# Reading a nanobody interface on an Actinomycetota endonuclease

The target is an endonuclease, a nucleic-acid-cutting enzyme, from Actinomycetota. The sequence may represent just one domain.

Target sequence: MAEILARDGAECIWCRRPIDVGLVEATTEHLVPRIKGGPSIIENEVAACRRCNGQRGHVTPAEWIDECERRGWEPNRTAVIAALRRLETAFAERGGMRRIRPYVASQLRRLTKHERKN

The binder, a 125-residue nanobody, starts as: QVQLVESGGGSVQAGGSLRLSCAASGRTSSIYNMAWFRQAPGKERENVAVIWLRLGFTYYAESVKGRFTISRDNAKNTVYLQMNSLKPEDTAVYYCAATVSYGGRVTDPNSLDYWGQGTQVTVSS

Here is the predicted structure of the unmutated complex.
Amino acid sequence: MAEILARDGAECIWCRRPIDVGLVEATTEHLVPRIKGGPSIIENEVAACRRCNGQRGHVTPAEWIDECERRGWEPNRTAVIAALRRLETAFAERGGMRRIRPYVASQLRRLTKHERKN
Amino acid sequence: QVQLVESGGGSVQAGGSLRLSCAASGRTSSIYNMAWFRQAPGKERENVAVIWLRLGFTYYAESVKGRFTISRDNAKNTVYLQMNSLKPEDTAVYYCAATVSYGGRVTDPNSLDYWGQGTQVTVSS
């Protein structure tokens, strides 16, 4: 947890609620879910409140960002993109993780398409 | 308004120990996080340690992990940096910093709202 807070800041990546003031329970979450082949490495871990971790389930990062926005929240798209790019770097440096490379590439394309607008 | 005052700096031989203190005053109930930073001559200011006061977590830069310990007293207005097994590379001005903001990345010096004036630590071989 401390390493994730130091890297990413101390708010839920999805709902942006502060997790460093004791108002909500902080959890670590696999950005790519374990059941989808997501590795148990720090590059695949983000900080989320217990509510968002539980409600997201196995929904993809891009789909969950859409749902968060539909709920009126301001998910941290920049941090999600950064996390997916850290995973790509980990693929290149360490090898392995072959099953999730298309997943990560697809999520990055969806999140970085510039129909994200102006 | 918050004021931070460091103390405990000085000169020590390599392998020695020092304990730095940072006393906070003013609106100290507003402080969420405290950190130690250091700046060696010719280098940028770098994070040494963090304490998330409300969560109780601590974080250390890799270069000091296992040698330095950040802690706080019962009053929660003073934090300490216990520095053991000191090396010449630890020579720097050490700064205490605090934020009254939440949710930020406190290892980034731009996220800290208040700074002390610094205390010199010199480690000789």
């Amino acid at each position: 947890m401390a390493e994730i807070l130091a890297r990413d800041g101390a708010e839920c990546i999805w709902c942006r609620r502060p997790i460093d003031v004791g108002l909500v329970e902080a959890t670590t979450e696999h950005l790519v879910p374990r059941i989808k082949g997501g590795p148990s490495i720090i590059e695949n871990e983000v900080a989320a409140c217990r509510r968002c971790n539980g409600q997201r389930g196995h929904v993809t990062p891009a789909e969950w960002i859409d749902e968060c926005e539909r709920r009126g929240w301001e998910p941290n798209r920049t941090a999600v993109i950064a996390a997916l790019r850290r995973l790509e770097t980990a693929f290149a440096e360490r090898g392995g993780m072959r099953r999730i490379r298309p997943y990560v590439a697809s999520q990055l394309r969806r999140l970085t398409k510039h129909e994200r607008k102006n | 308004q918050v004021q931070l005052v460091e103390s405990g700096g000085g000169s020590v031989q390599a392998g020695g120990s020092l304990r730095l203190s940072c006393a906070a005053s003013g609106r100290t109930s507003s402080i969420y996080n405290m950190a130690w930073f250091r700046q060696a001559p010719g280098k940028e200011r770098e994070n040494v340690a963090v304490i998330w006061l409300r969560l109780g977590f601590t974080y250390y830069a890799e270069s000091v992990k296992g040698r330095f310990t950040i802690s706080r007293d019962n009053a929660k207005n003073t934090v300490y940096l216990q520095m053991n097994s000191l090396k010449p590379e630890d020579t720097a001005v050490y700064y205490c910093a605090a934020t009254v903001s939440y949710g930020g990345r406190v290892t980034d010096p731009n996220s800290l709202d208040y700074w002390g004036q610094g205390t010199q630590v010199t480690v000789s071989s």

The target's site comprises its first helix, from Ala2 to Asp8, and nearby loop residues: Met1, Gly9 to Glu11, and Pro18 to Gly22. Numbering runs sequentially along each chain and follows no antibody scheme.

Each step mutates the working design, the best so far, and is compared with it. All structures and binding effects here are computed, not measured, and may be mistaken.

## 1. p.Leu55Gly

Leu55, in the binder's CDR2 loop, rests against the target's Ile19 and Asp20. Would p.Leu55Gly hurt the binder's grip?

Yes, predicted binding weakens sharply, and the variant has no reliable placement on the target. Glycine removes the hydrophobic side chain and loosens the backbone, and either could be costly. Leucine stays.

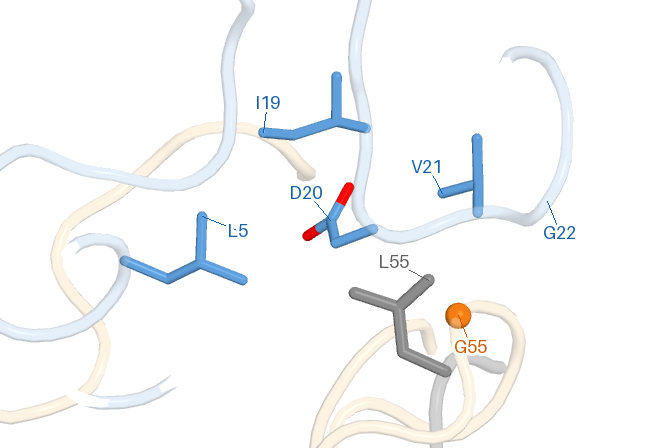
The p.Leu55Gly site near Ile19 and Asp20, with the old side chain in gray, the new residue in orange and target residues in blue. Dashes in these pictures mark polar contacts in a single prediction; the text goes by what most predictions agree on, which may be fewer bonds.

## 2. p.Arg54Asn

The binder's Arg54, also in CDR2, touches the target's Val21. Does p.Arg54Asn make the association less stable?

No, predicted stability is about the same. Asn54 still reaches Val21 and adds a hydrogen bond to the backbone of the target's Asp20, apparently for no net gain. The working design keeps arginine.

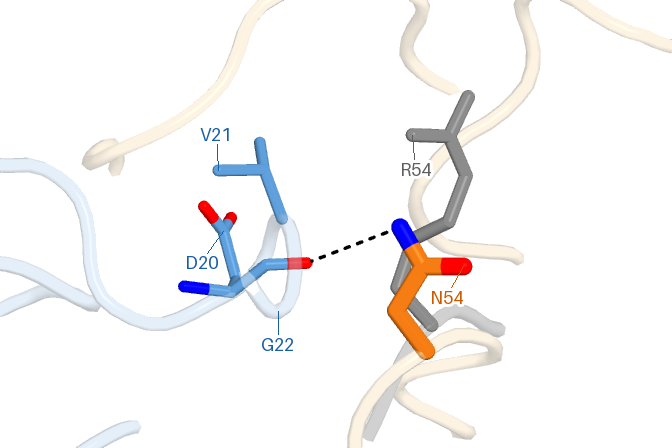
The p.Arg54Asn mutation beside the target's Asp20, Val21 and Gly22.

## 3. p.Leu55Ser

Back at the leucine that meets the target's Ile19 and Asp20, is p.Leu55Ser a good idea or a bad idea for binding?

A bad idea: expected binding drops steeply, and the model cannot settle on a bound arrangement. Short, polar serine is probably a poor substitute for leucine against the greasy Ile19. The mutation is discarded.

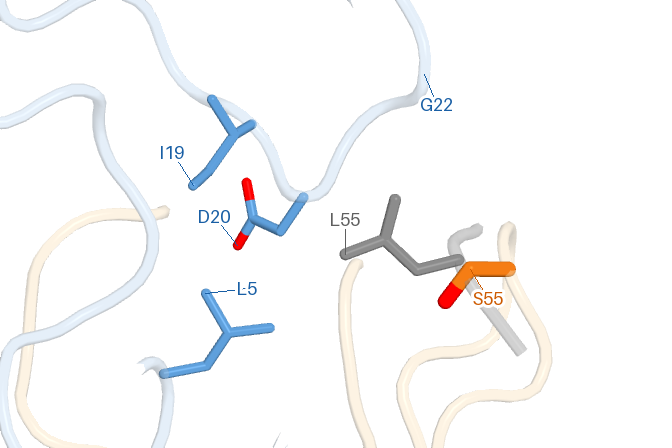
The p.Leu55Ser variant laid onto the earlier design's pose, near the target's Ile19 and Asp20.

## 4. p.Tyr59Arg

The binder's Tyr59, in CDR2, lies along Ala2, Glu3 and Ala6 of the target's helix. Would p.Tyr59Arg loosen the binder's hold?

Yes, the modelled hold is far weaker, with no dependable pose. Arginine could in principle pair with Glu3, but a flat ring likely covers the small alanines better than a flexible, charged chain does. Tyrosine remains.

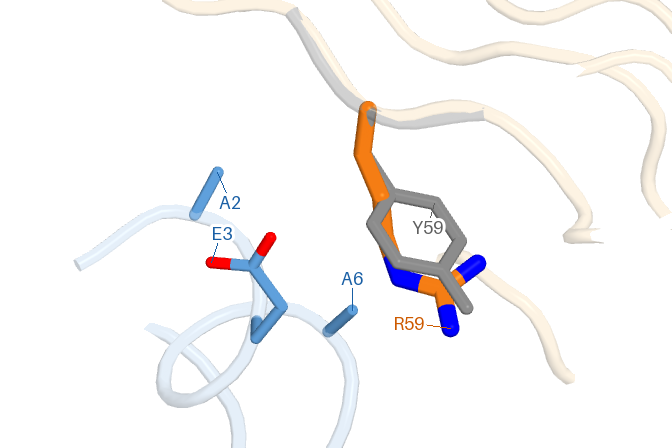
The p.Tyr59Arg variant laid onto the earlier design's pose, beside the target's Ala2, Glu3 and Ala6.

## 5. p.Gly103Asn

In the binder's CDR3 loop, Gly103 uses its backbone to hydrogen-bond with the target's Ala10 backbone and with Asp20. Does p.Gly103Asn destabilize the complex?

Yes, the predicted association becomes much less stable, and its geometry is uncertain. Glycine allows close approaches and backbone angles that other residues resist, which these bonds may require. Glycine is retained.

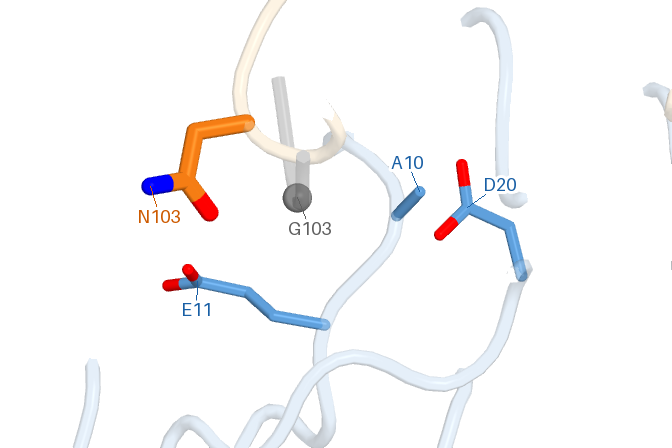
The p.Gly103Asn mutation near the target's Ala10, Glu11 and Asp20.

## 6. p.Leu55Ala

The binder's Leu55 still sits against the target's Ile19 and Asp20. How about p.Leu55Ala: good or bad for binding?

Bad; computed binding drops, though less drastically than with glycine or serine. No trustworthy pose emerges. Alanine is nonpolar, but its methyl group probably cannot fill the space leucine occupies. The working design is unchanged.

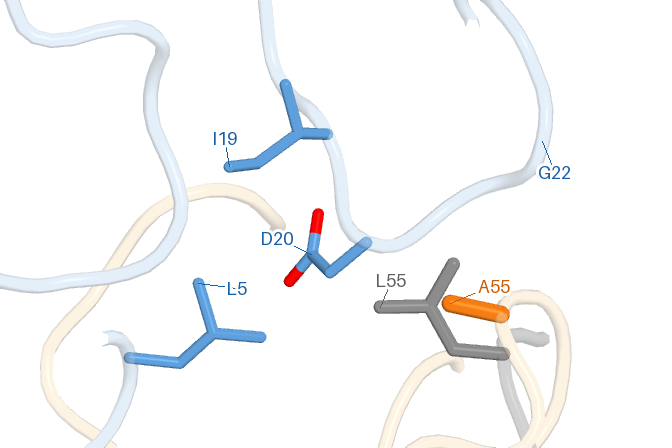
The p.Leu55Ala mutation near the target's Leu5, Ile19 and Asp20.

## 7. p.Gly103Ser

The binder's Gly103 makes backbone hydrogen bonds to the target's Ala10 and Asp20. Would the p.Gly103Ser variant hurt the grip?

Yes, it is predicted to weaken binding, and where the binder sits becomes unclear. Even a small side chain seems to interfere with this close backbone approach. Serine is not adopted.

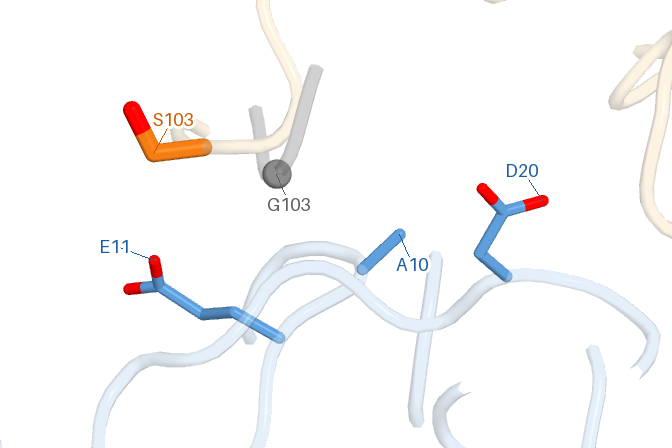
The p.Gly103Ser mutation near the target's Ala10, Glu11 and Asp20.

## 8. p.Phe57Trp

Phe57, in the binder's CDR2, touches the target's Met1. Does p.Phe57Trp make the association less stable?

No, the modelled association becomes more stable. Trp57 keeps Met1 and also reaches the target's Leu5 and Ala26. Elsewhere, the binder's Trp52 trades Ala6 for Asp20, its Leu55 leaves Ile19, and its Asn33 loses a hydrogen bond to Asp20. The new nonpolar contacts may help, but with so much rearranging, size alone is an uncertain explanation. Trp57 enters the working design.

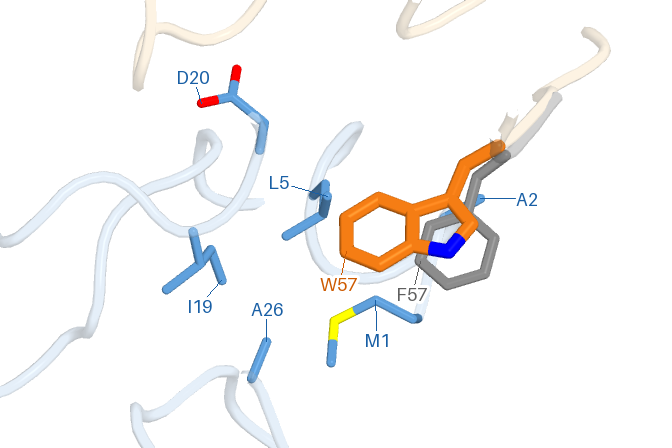
The p.Phe57Trp mutation with the target's Met1, Leu5 and Ala26.

## 9. p.Arg54Asn

With Trp57 in place, the binder's Arg54 still touches the target's Val21. Is p.Arg54Asn a good or a bad idea now?

A bad one: predicted binding falls, and no convincing pose is found. The contacts do not explain the difference from step 2, but a mutation that is neutral in one design evidently need not be in another. Arginine stays.

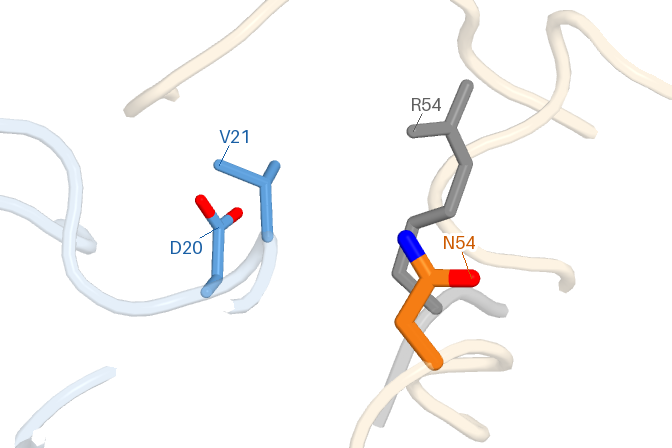
The p.Arg54Asn mutation beside the target's Asp20 and Val21.

## 10. p.Tyr102Ser

The binder's Tyr102, in CDR3, leans on the target's Pro18 and Val21. Would p.Tyr102Ser weaken the grip?

No, it is expected to improve it. Ser102 touches only Pro18, while the binder's Asn33 regains its hydrogen bond to Asp20 and Trp52 returns from Asp20 to Ala6. A very small side chain may let the surrounding loops seat more comfortably. Ser102 is carried forward alongside Trp57.

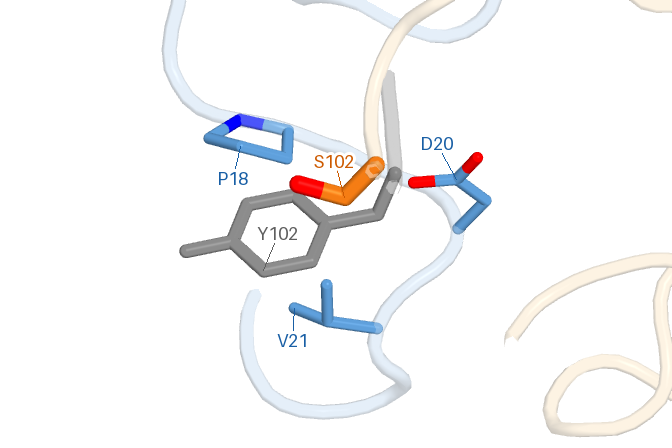
The p.Tyr102Ser mutation near the target's Pro18, Asp20 and Val21.

## 11. p.Tyr32Pro

Tyr32, in the binder's CDR1 loop, presses against the target's Val21. Does p.Tyr32Pro leave the complex less stable?

Yes, far less stable in the prediction. Pro32 only grazes Asp20 and Val21, neighbouring Asn33 loses its bond to Asp20, and Trp52 shifts from Ala6 to Asp20. Proline probably both uncovers Val21 and constrains the backbone that positions Asn33. Tyrosine is kept.

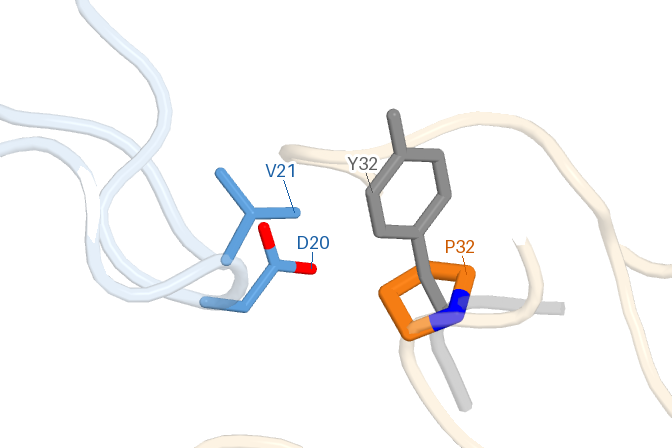
The p.Tyr32Pro mutation beside the target's Asp20 and Val21.

## 12. p.Gly103Ser

Now next to Ser102, the binder's Gly103 still bonds to the target's Ala10 and Asp20. Good idea or bad idea: p.Gly103Ser in this setting?

Bad idea; modelled binding drops heavily. Ser103 bonds to Asp20 through both backbone and side chain, and both Trp52 and Trp57 gain contact with that residue. However, the backbone bond to Ala10 disappears, as do the binder's links from Asn33 to Asp20, Trp52 to Ala6 and Arg54 to Val21. Extra bonding to Asp20 apparently cannot replace the original network, and glycine stays.

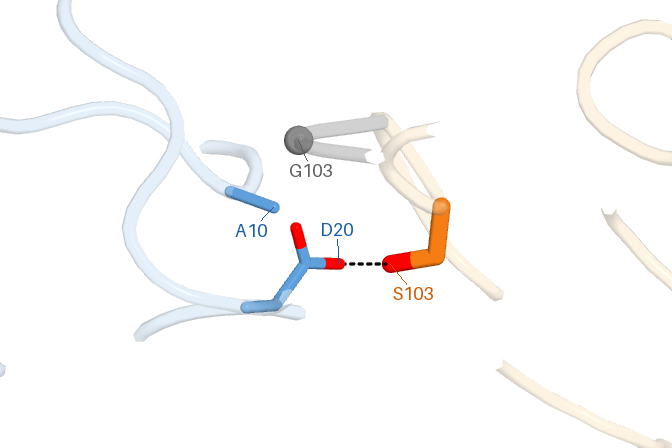
The p.Gly103Ser mutation near the target's Ala10 and Asp20, with the old binder laid onto the new pose.

## 13. p.Arg105Gln

The binder's Arg105, in CDR3, stretches across the end of the target's helix, from Ala6 through Gly9. Would p.Arg105Gln hurt its hold?

Yes, predicted binding weakens. Gln105 hydrogen-bonds to the backbone of Ala6, Arg7 and Gly9, and Trp52 gains contact with Asp20, yet these do not compensate. Arginine's length may matter, as may its positive charge near Asp8 and the helix's partially negative end. Arginine remains.

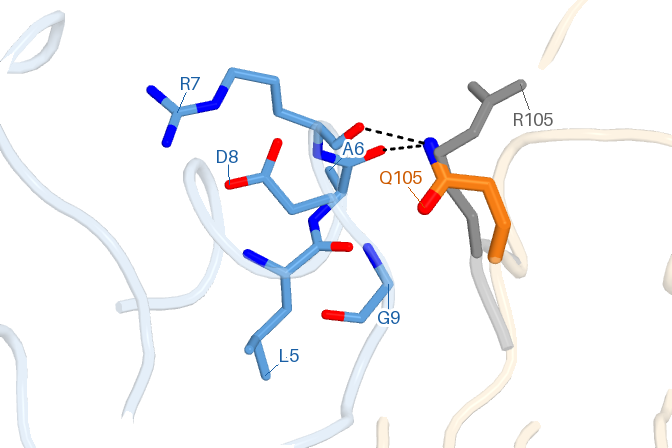
The p.Arg105Gln mutation along the target's Ala6, Arg7, Asp8 and Gly9.

## 14. p.Gly103Arg

The binder's Gly103 ties its backbone to the target's Ala10 and Asp20. Does p.Gly103Arg make the association less stable?

Yes, computed stability falls sharply. Arg103 loses both bonds and merely brushes Glu11. The binder's Gly104 also loses its backbone bond to Ala10, Arg105 leaves Gly9 and Asn33 releases Asp20, which Trp52 and Trp57 now touch. The bulky side chain likely pushes CDR3 away, despite the acidic residues nearby. The mutation is dropped.

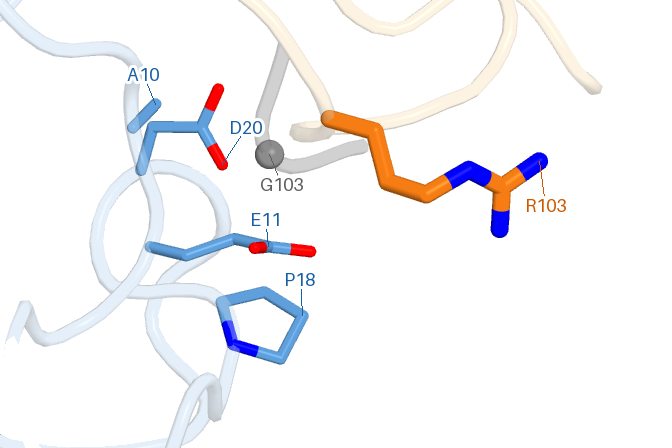
The p.Gly103Arg mutation near the target's Ala10, Glu11 and Asp20.

## 15. p.Tyr59Ile

The binder's Tyr59 covers the target's Ala2, Glu3 and Ala6. Is p.Tyr59Ile good or bad for binding?

Bad; expected binding plunges, and the binder cannot be placed with confidence. Together with the arginine result, this suggests that neither length nor hydrophobicity is enough, and that the helix face suits a broad ring. Tyrosine stays.

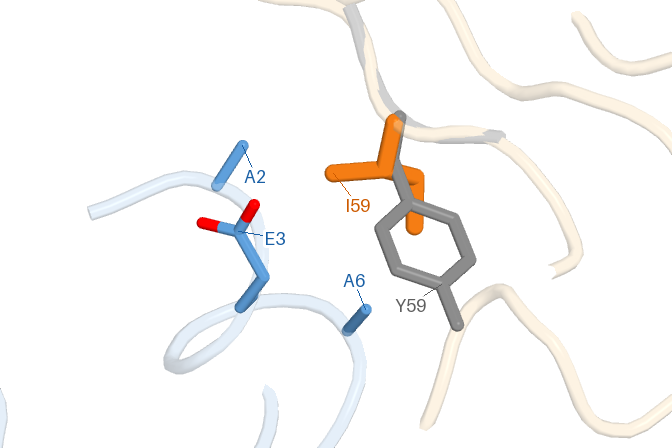
The p.Tyr59Ile variant laid onto the earlier design's pose, beside the target's Ala2, Glu3 and Ala6.

## 16. p.Ser102Asn

The binder's Ser102 touches the target's Pro18. Would the p.Ser102Asn variant hurt the grip?

Yes, it is predicted to weaken binding greatly. Asn102 reaches Val21 as well as Pro18, as tyrosine did, and Trp52 picks up Asp20. Both larger residues fare worse than serine, hinting at crowding near Val21, although the contacts do not explain so large a loss. Serine is retained.

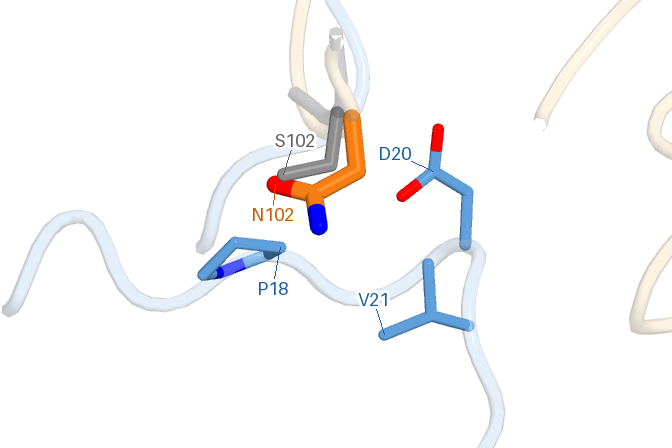
The p.Ser102Asn mutation near the target's Pro18, Asp20 and Val21.

## 17. p.Trp57Leu

In the current working design, Trp57 contacts the target's Met1 and Leu5. Does p.Trp57Leu destabilize the association?

No, the predicted association becomes more stable. Leu57 touches only Met1, as the original phenylalanine did, so reaching Leu5 is dispensable here. Leucine may nestle well against the flexible methionine, but the contacts alone do not account for the gain. Leu57 joins Ser102 in the working design.

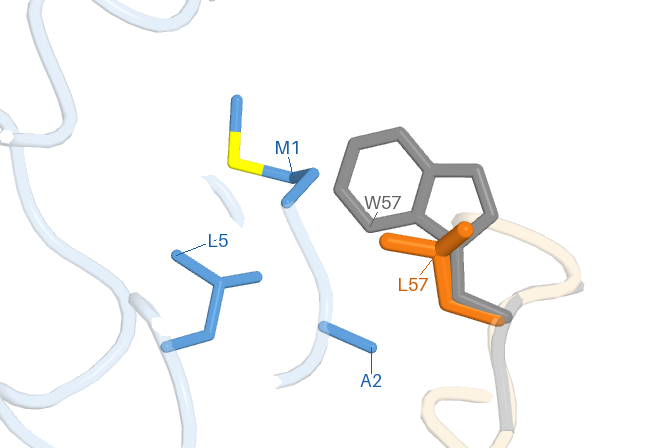
The p.Trp57Leu mutation beside the target's Met1, Ala2 and Leu5.

## 18. p.Leu55Phe

In this design, the binder's Leu55 lies against the target's Ile19 and Asp20. What about p.Leu55Phe: good idea or bad?

A bad idea, with a large fall in modelled binding. The pose shifts, and Phe55 meets Leu5, Ala10 and Ile19. The binder's Tyr32 moves from Val21 to Pro18 and Ala10, bonding to the latter's backbone, while Asn33 loses Asp20 and Arg54 loses Val21. The ring seems too bulky for the original fit, so leucine stays.

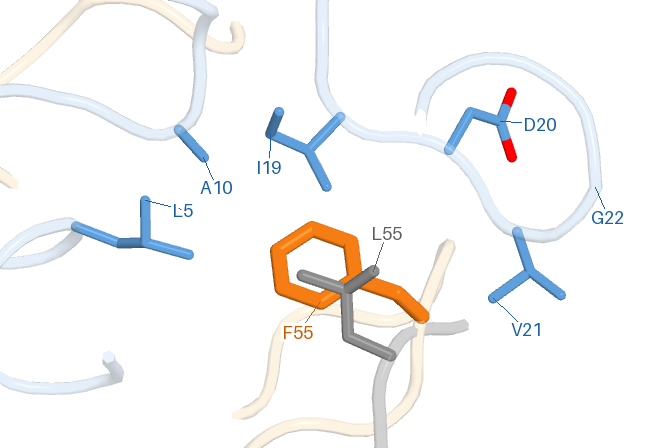
The p.Leu55Phe mutation among the target's Leu5, Ala10, Ile19 and Asp20.

## The resulting design

The best design comes from step 17 and differs from the start by p.Phe57Leu and p.Tyr102Ser. It is predicted to bind far better than the starting nanobody, with a confidently modelled interface.

Final sequence: QVQLVESGGGSVQAGGSLRLSCAASGRTSSIYNMAWFRQAPGKERENVAVIWLRLGLTYYAESVKGRFTISRDNAKNTVYLQMNSLKPEDTAVYYCAATVSSGGRVTDPNSLDYWGQGTQVTVSS

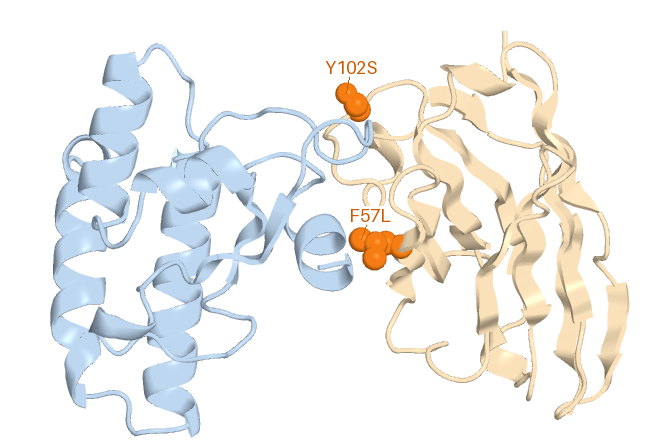
The whole final complex, with the target in pale blue, the binder in pale orange and the side chains that differ from the start as orange spheres.

## What this target wants from a binder

Along the target's helix, the predictions favor broad side chains: the binder's Tyr59 over Ala2, Glu3 and Ala6, and the long, positive Arg105 at the helix end. Trp52 and Thr107 also contact this helix, though neither is varied. Against the target's Met1, leucine is the preferred residue at binder position 57.

At the target's loops, the predictions favor a close backbone fit. The binder's Gly103 and Gly104 bond to Ala10, while Gly103 and Asn33 bond to Asp20. Position 55 needs a medium-sized hydrophobic side chain, leucine, against Ile19. Position 102 does best with small serine beside Pro18, leaving Val21 to Tyr32 and Arg54.

The predictions argue against a side chain at 103, shrinking or enlarging Leu55, proline at 32, anything larger than serine at 102, and losing the ring at 59. They also discourage adding contacts for their own sake, since several variants gain hydrogen bonds and still lose predicted affinity.